Nanobody substitutions against an IrrE N-terminal-like domain-containing protein

The site on this IrrE N-terminal-like domain-containing protein is largely polar. Carboxylates, histidines and arginines lie among loops, helices and a short strand, with some hydrophobic side chains between them. A binder must displace water from these groups and offer suitable partners in return. All structures and outcomes described here are model predictions that have not been checked by experiment.

Target sequence: MERSRPARIRIAGRRWAVQYKRRTEGRAFGLCDYDAHTITIRDGMKSVEEADTLIHETFHALIHSAGIVFPDAMSEEQVVRALASGLAGVLADNPRLLAHLAQLLRDKQ

Starting nanobody (VHH): EVQLVESGGGVVQPGGSLRLSCVASRISLSGYTMAWYRQTPGNQRDWLATISDIGRTDYADSVKGRFTVSRDNAKNTVYLQMNSLRPEDTALYYCRDLNDKYWGQGTLVTVSS

Folding the sequences together gives this model.
């Protein structure tokens, strides 16, 4: 069917490869290789699961790129899981918001 | 340079238990997906267990119900609790950083009567 999956995305000024694999090491849904700047996503997930996973790995890449260190009482896993799931839901429920954001970002030239 | 150092291996009787530790240096394990593998002479390394960055776990059928992977991010450590050990569990045990693809040095487990 139609394929609109990007093979490369830019995160915090760096180019990241995005690849989809039917089998991922350790049966992981997604993996962010910080040294190689590669995000691997397991192929064959439902669309909502794929979106959640891609956003999740993008947040890890952003956190790592920014040098953010979480305090002991706060789990990066809990924050990223909540934000990725929440953002996916916001965008799915608000298609006009997504369209408007895309318009505004296109205008930056 | 990421360094992963396994410890806790040793000689144990069948039916016994061991807990392996994998301590990371030069990185915080927060945000990392970690795994345990083992290797017998002449064979490929076999995947045993994965613990994701959010604590989701998965196990190979051969160890499910006997082995438990866990993590303590404050100590930068991943654990493998091995119960009901069998002679066929004798192997070198490795931890692996699945994100950046680093291996530890390995710790030997021998299950022998």
């Amino acid at each position: 069917m139609e394929r609109s999956r990007p093979a490369r995305i830019r995160i915090a000024g760096r180019r990241w490869a995005v690849q989809y694999k039917r089998r991922t090491e350790g049966r992981a849904f997604g993996l962010c290789d910080y040294d190689a700047h590669t995000i691997t996503i397991r192929d064959g997930m439902k669309s909502v699961e794929e979106a959640d996973t891609l956003i999740h790995e993008t947040f890890h890449a952003l956190i790592h790129s920014a040098g953010i260190v979480f305090p002991d009482a706060m789990s990066e896993e809990q924050v990223v899981r909540a934000l990725a799931s929440g953002l996916a839901g916001v965008l799915a429920d608000n298609p006009r918001l997504l369209a408007h954001l895309a318009q505004l970002l296109r205008d930056k030239q | 340079e990421v360094q992963l150092v396994e410890s806790g291996g040793g000689v144990v009787q069948p039916g016994g238990s061991l807990r392996l530790s994998c301590v990371a240096s030069r990185i915080s394990l927060s945000g990392y997906t970690m795994a345990w593998y083992r290797q017998t002479p002449g064979n490929q390394r076999d995947w045993l267990a994965t613990i994701s960055d959010i604590g989701r776990t998965d196990y190979a059928d051969s160890v499910k119900g006997r082995f438990t992977v866990s993590r303590d991010n404050a100590k930068n450590t991943v654990y493998l609790q091995m119960n009901s050990l069998r002679p066929e569990d004798t192997a070198l045990y490795y931890c692996r950083d699945l994100n950046d693809k680093y291996w530890g040095q390995g710790t030997l487990v021998t299950v022998s009567s």

Residues are numbered sequentially along each chain, not by an antibody scheme. Each variant was made from the best nanobody so far, called the template, and compared with it. Substitutions were carried forward only where stated.

Variant 1 changed Y to L at position 32 in CDR1 and D to A at position 100 in CDR3. Binder Y32 had rested on target Y34, while binder D100 hydrogen-bonded to the backbone of target Y34 and D35, close to the like charges of D33 and D35. The pair was computed to be unfavorable. No reliable pose emerged, but lost packing and hydrogen bonds may have outweighed any relief of repulsion.

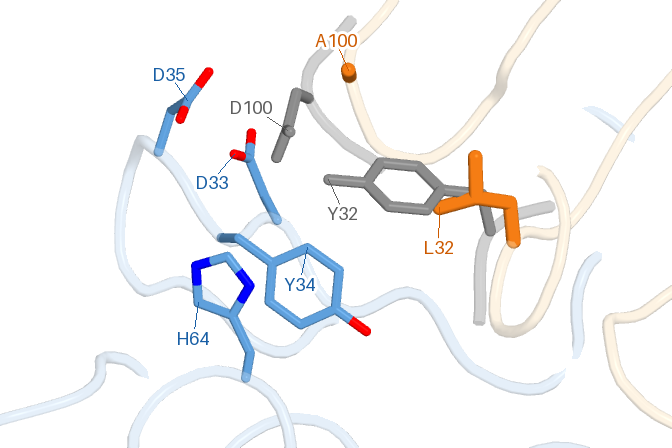
Y to L at position 32 and D to A at position 100, with old side chains gray, new ones orange, and target D33, Y34, D35 and H64 blue. The close-ups each come from a single predicted structure, whose polar contacts are dashed; the text counts only contacts that most of the models share.

In variant 2, L became Y at position 98, where the CDR3 leucine had lain against target E25 and L31. Predicted binding was reduced. The complex could not be modelled with confidence, though a plausible cause was too little room for an aromatic ring.

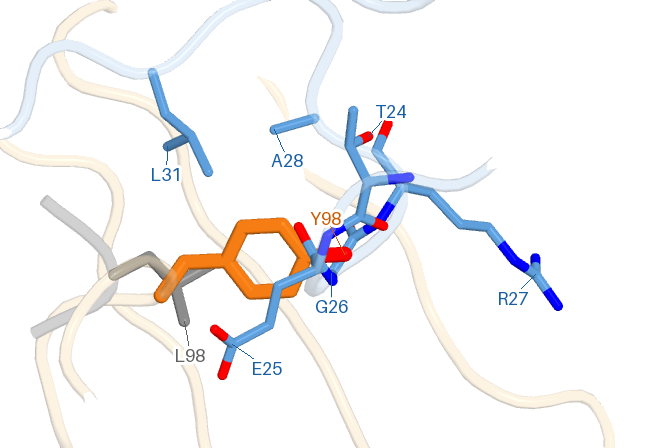
L to Y at position 98, overlaid on the template's pose near target E25, G26 and L31.

Variant 3 changed D to S at position 53 in CDR2. The aspartate had hydrogen-bonded to target H56 and H60. This variant scored below the template, and its placement was uncertain. A shorter, neutral serine was probably a poorer partner for the histidines.

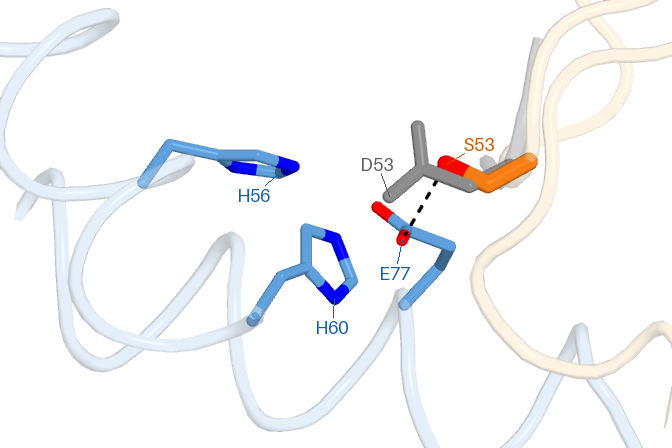
D to S at position 53, with target H56, H60 and E77.

Variant 4 combined L to F at position 98 with D to E at position 100, altering the residues that met target E25 and L31 and target Y34 and D35, respectively. The result was a predicted loss. With no dependable structure, the cause could have been the ring's bulk, a carboxylate displaced by the longer side chain, or both.

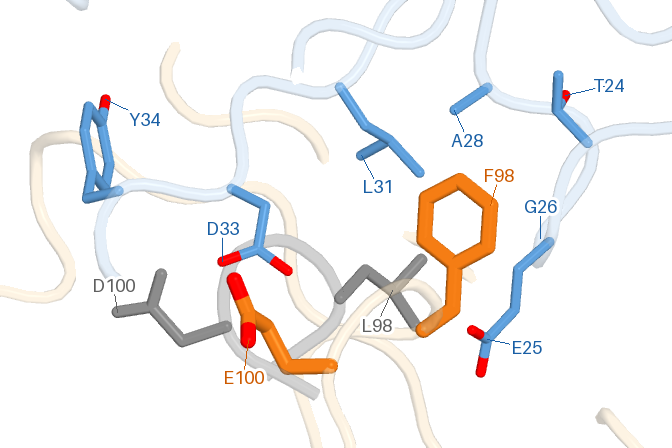
L to F at position 98 and D to E at position 100, overlaid on the template's pose near target E25, L31, D33 and Y34.

Variant 5 paired D to S at position 53 with D to Y at position 100. The former aspartate had bonded to target H56 and H60, the latter to the backbone of target Y34 and D35. Together the substitutions were expected to hurt. The new contacts were unresolved, and since the serine was unfavorable alone, the tyrosine's effect remained unknown.

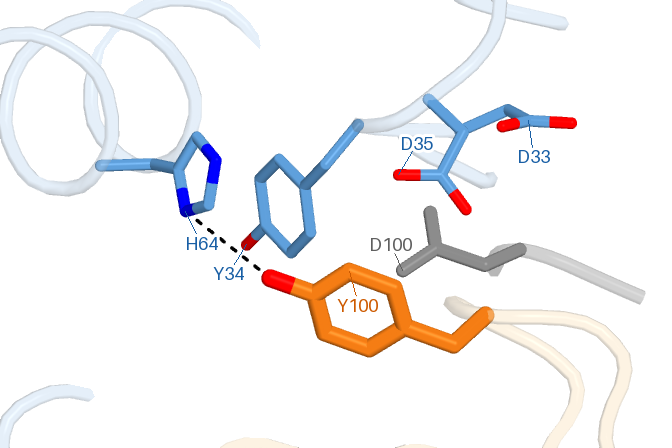
D to Y at position 100, with target D33, Y34, D35 and H64.

Variant 6 changed G to D at position 31 in CDR1 and R to T at position 96 in CDR3. The glycine backbone had hydrogen-bonded to target Y34, and the arginine had formed a salt bridge with target E25. Predicted binding fell, and no clear pose was found. Removing a positive charge while adding a negative one probably suited this acidic surface poorly.

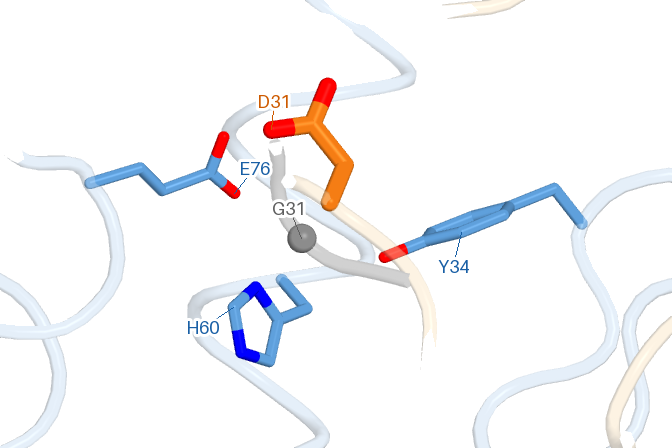
G to D at position 31, overlaid on the template's pose near target Y34, H60 and E76.

Variant 7 changed S to R at position 52, where the CDR2 serine had made no consistent contact with the target. This was computed to be strongly favorable, and the variant became the template. The arginine formed salt bridges with target E57 and E77 and a hydrogen bond to the backbone of target G30. Nearby, binder D53 left target H56 and H60 for S75, and binder R56 came against the like-charged target R81. The gain likely came from a long, positive side chain reaching carboxylates that serine could not.

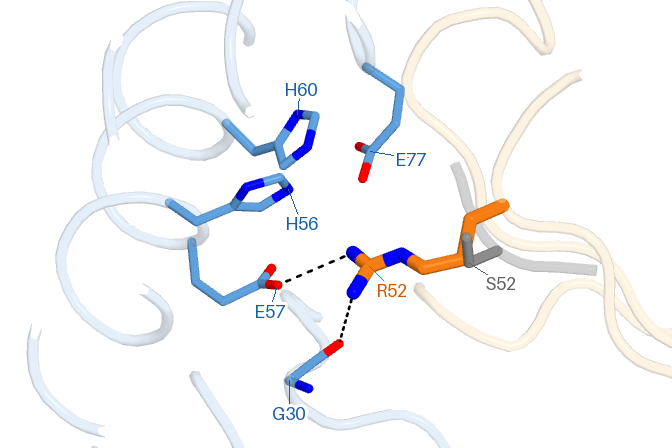
S to R at position 52, with target G30, H56, E57, H60 and E77.

Variant 8 carried G to H at position 31 and N to W at position 99 in CDR3. The glycine backbone had bonded to target Y34, and the asparagine had touched that tyrosine while bonding to the backbone of target C32. The variant scored far below the template. It could not be placed reliably, but either large ring might have prevented a close approach to the target's strand.

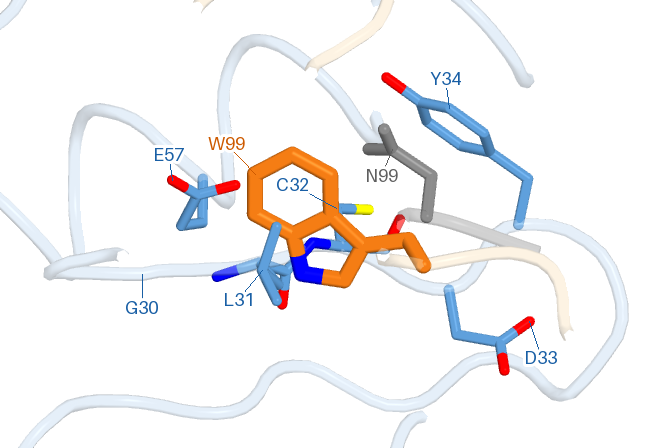
N to W at position 99, overlaid on the template's pose near target L31, C32, D33 and Y34.

In variant 9, R became Y at position 52, replacing the partner of target G30, E57 and E77. A large predicted loss followed. The tyrosine lay against target A28 and bonded to the backbone of target F29, but the salt bridges were gone. This suggested that size and hydrogen bonding could not stand in for positive charge here.

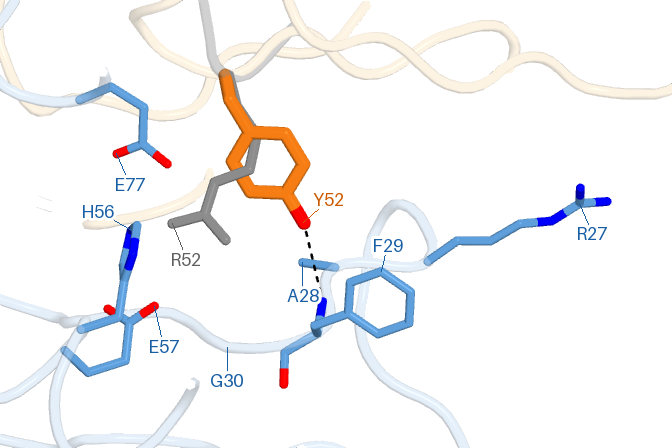
R to Y at position 52, with target A28, F29, G30, E57 and E77.

Variant 10 changed T to R at position 50 in CDR2 and R to Q at position 96. The threonine had fitted against target G26 and bonded to its backbone, while the arginine had paired with target E25. Predicted binding was sharply reduced, with no trustworthy pose. Crowding at the target loop and loss of the salt bridge were both plausible causes.

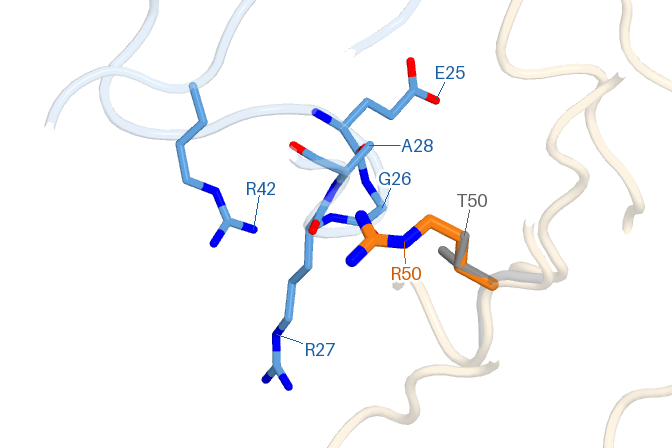
T to R at position 50, overlaid on the template's pose near target E25, G26, R27 and R42.

Variant 11 combined S to N at position 30 in CDR1 with R to Y at position 56 in CDR2. The serine had only grazed target F70, E76 and E77, and the arginine had sat against target R81. The pair was expected to help and was carried into the template. Binder N30 hydrogen-bonded to the backbone of target P71, M74 and E76, while binder Y56 kept the contact with target R81 without the repulsion. Either change could have accounted for the gain.

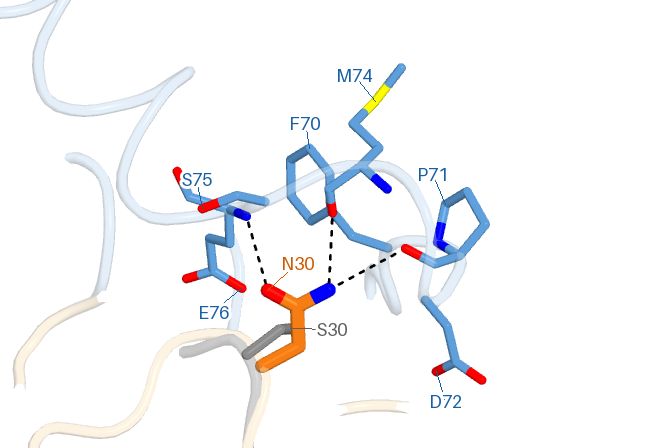
S to N at position 30, with target F70, P71, M74 and E76.

Variant 12 changed L to K at position 98 and D to A at position 100. The leucine had contacted target E25 and L31, and the aspartate target Y34 and D35. The combination was computed to be strongly unfavorable, and its binding geometry was uncertain. A more positive CDR3 apparently could not make up for lost hydrophobic contact or hydrogen bonds, even beside acidic residues.

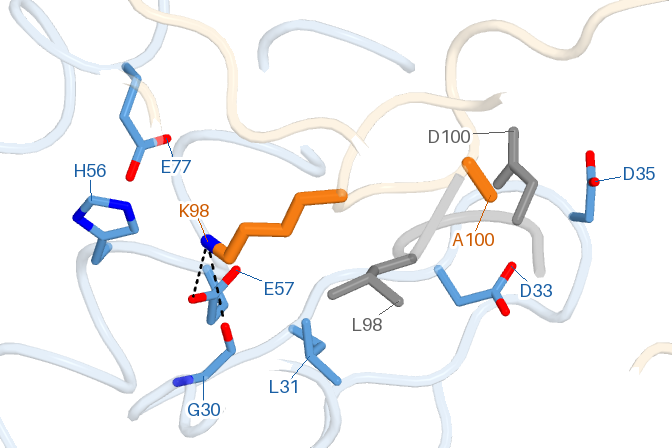
L to K at position 98 and D to A at position 100, with target L31, D33, D35 and E57.

Variant 13 carried G to S at position 31 and D to Y at position 53. The glycine backbone had bonded to target Y34, while the aspartate had bonded to target S75 and touched E77. The predicted loss was large. The serine kept the backbone bond and added one to target E76, and the tyrosine met target E77, Q78 and R81, hydrogen-bonding to R81. However, binder N30 lost its bond to target P71, and binder Y56 left target R81. The new contacts may have displaced better ones, although this did not clearly explain the size of the loss.

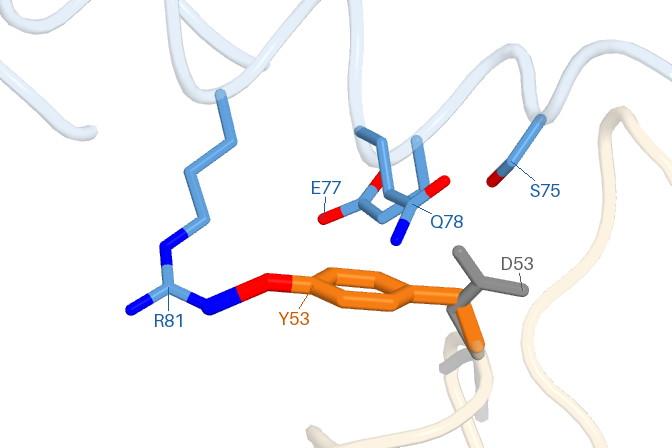
D to Y at position 53, with target S75, E77, Q78 and R81.

Variant 14 changed R to S at position 52 and Y to R at position 56, restoring the starting residues. The arginine had engaged target G30, E57 and E77, and the tyrosine target R81. The variant scored far below the template and had no well-defined pose. Loss of the salt bridges was the likely cause, perhaps compounded by renewed repulsion from target R81.

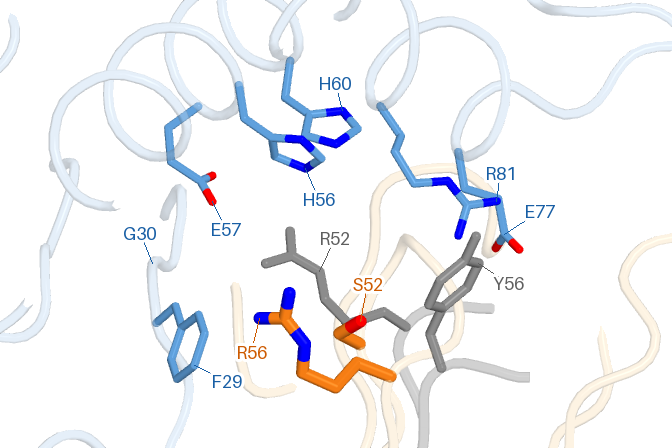
R to S at position 52 and Y to R at position 56, with target G30, E57, E77 and R81.

Variant 15 applied L to Y at position 98 to the current template, in which leucine still lay against target E25 and L31. It was expected to hurt considerably. The pose was again uncertain, and the changes in CDR1 and CDR2 had apparently made no room for a ring here.

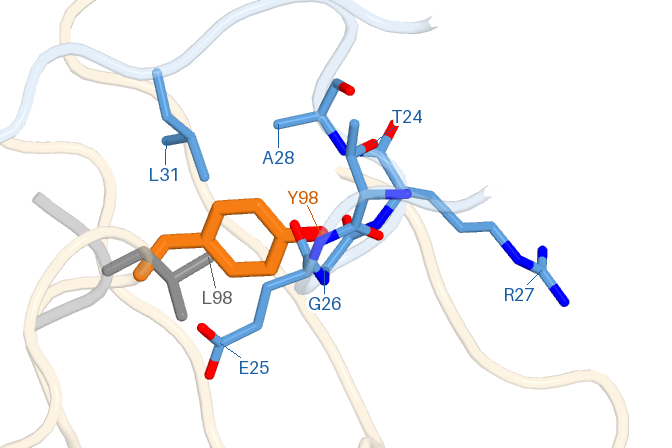
L to Y at position 98, overlaid on the template's pose near target E25, A28 and L31.

Variant 16 paired T to V at position 33 in CDR1 with G to D at position 55 in CDR2. The threonine had rested on target L31, and the glycine had no lasting contact. Predicted binding improved, and both substitutions entered the template. Valine kept the contact with target L31, the aspartate brushed target Q78 and R81, and binder Y56 lost its contact with target R81. A methyl in place of a hydroxyl may have suited the leucine, or the aspartate may have been weakly attracted to R81. The two effects were not separated.

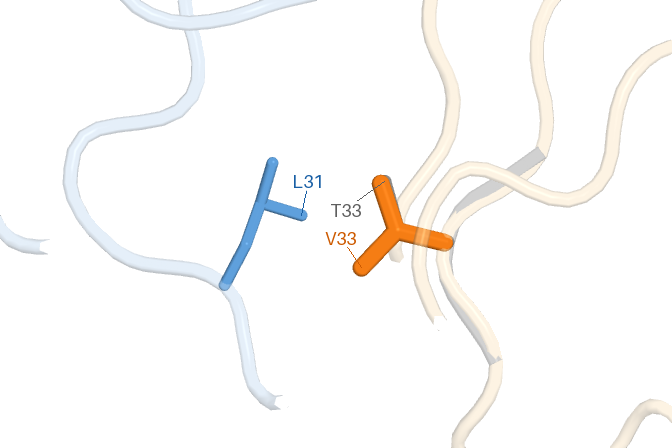
T to V at position 33, with target L31.

In variant 17, D became Y at position 53, where the aspartate now lay against target E77. The substitution was computed to be unfavorable. The tyrosine spread over target S75, E77 and Q78, and binder Y56 gained a bond to the backbone of target F29, but binder framework residues N73 and A74 lost contact with target D72. As in variant 13, the ring seemed to make its contacts at the expense of others.

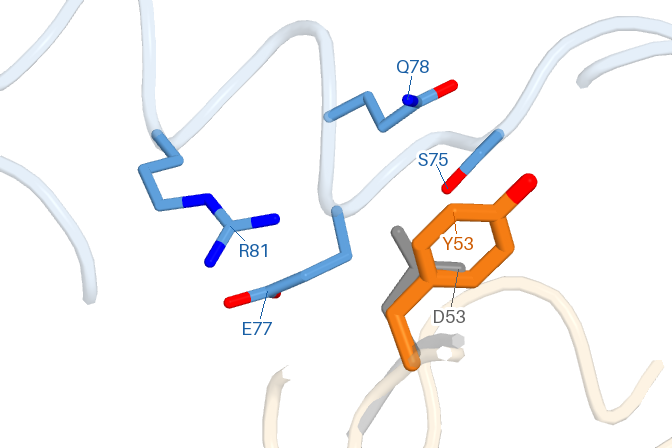
D to Y at position 53, with target S75, E77, Q78 and R81.

The best design overall was variant 16, with predicted binding far above that of the starting nanobody. It carried S to N at position 30, T to V at position 33, S to R at position 52, G to D at position 55 and R to Y at position 56.

Its sequence: EVQLVESGGGVVQPGGSLRLSCVASRISLNGYVMAWYRQTPGNQRDWLATIRDIDYTDYADSVKGRFTVSRDNAKNTVYLQMNSLRPEDTALYYCRDLNDKYWGQGTLVTVSS

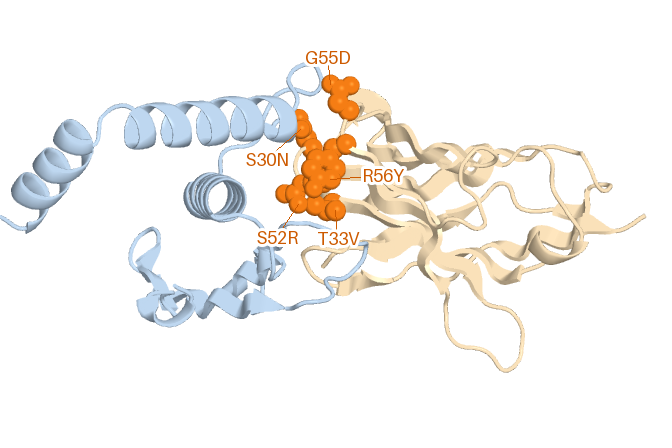
The whole final complex, with the target pale blue, the binder pale orange and side chains that differ from the start as orange spheres.

The predictions favored, most clearly, an arginine at binder position 52 that reached target E57 and E77 and the backbone of G30. They also favored an asparagine at position 30 for the target's loop backbone together with a neutral aromatic at 56, and a small hydrophobic residue at 33 against target L31 together with an aspartate at 55. These four were supported only as pairs.

The rest of the modelled interface relied on starting residues. Binder Y37, W47, T50, D58 and R96 held the target loop from E25 to R27, with opposite charges paired at both ends. Binder Y32, N99, D100 and Y102 supplied packing and hydrogen bonds along target C32 to D35. Leucine was preferred at position 98, and aspartate was preferred to serine or tyrosine at 53.

The predictions argued against aromatic rings at position 98 and, on the weaker evidence of paired substitutions, against enlarging binder G31, T50 or N99 or replacing R96 or D100. They favored positive charge where it could reach a specific carboxylate, and new contacts that left the binder's hydrogen bonds to the target backbone intact.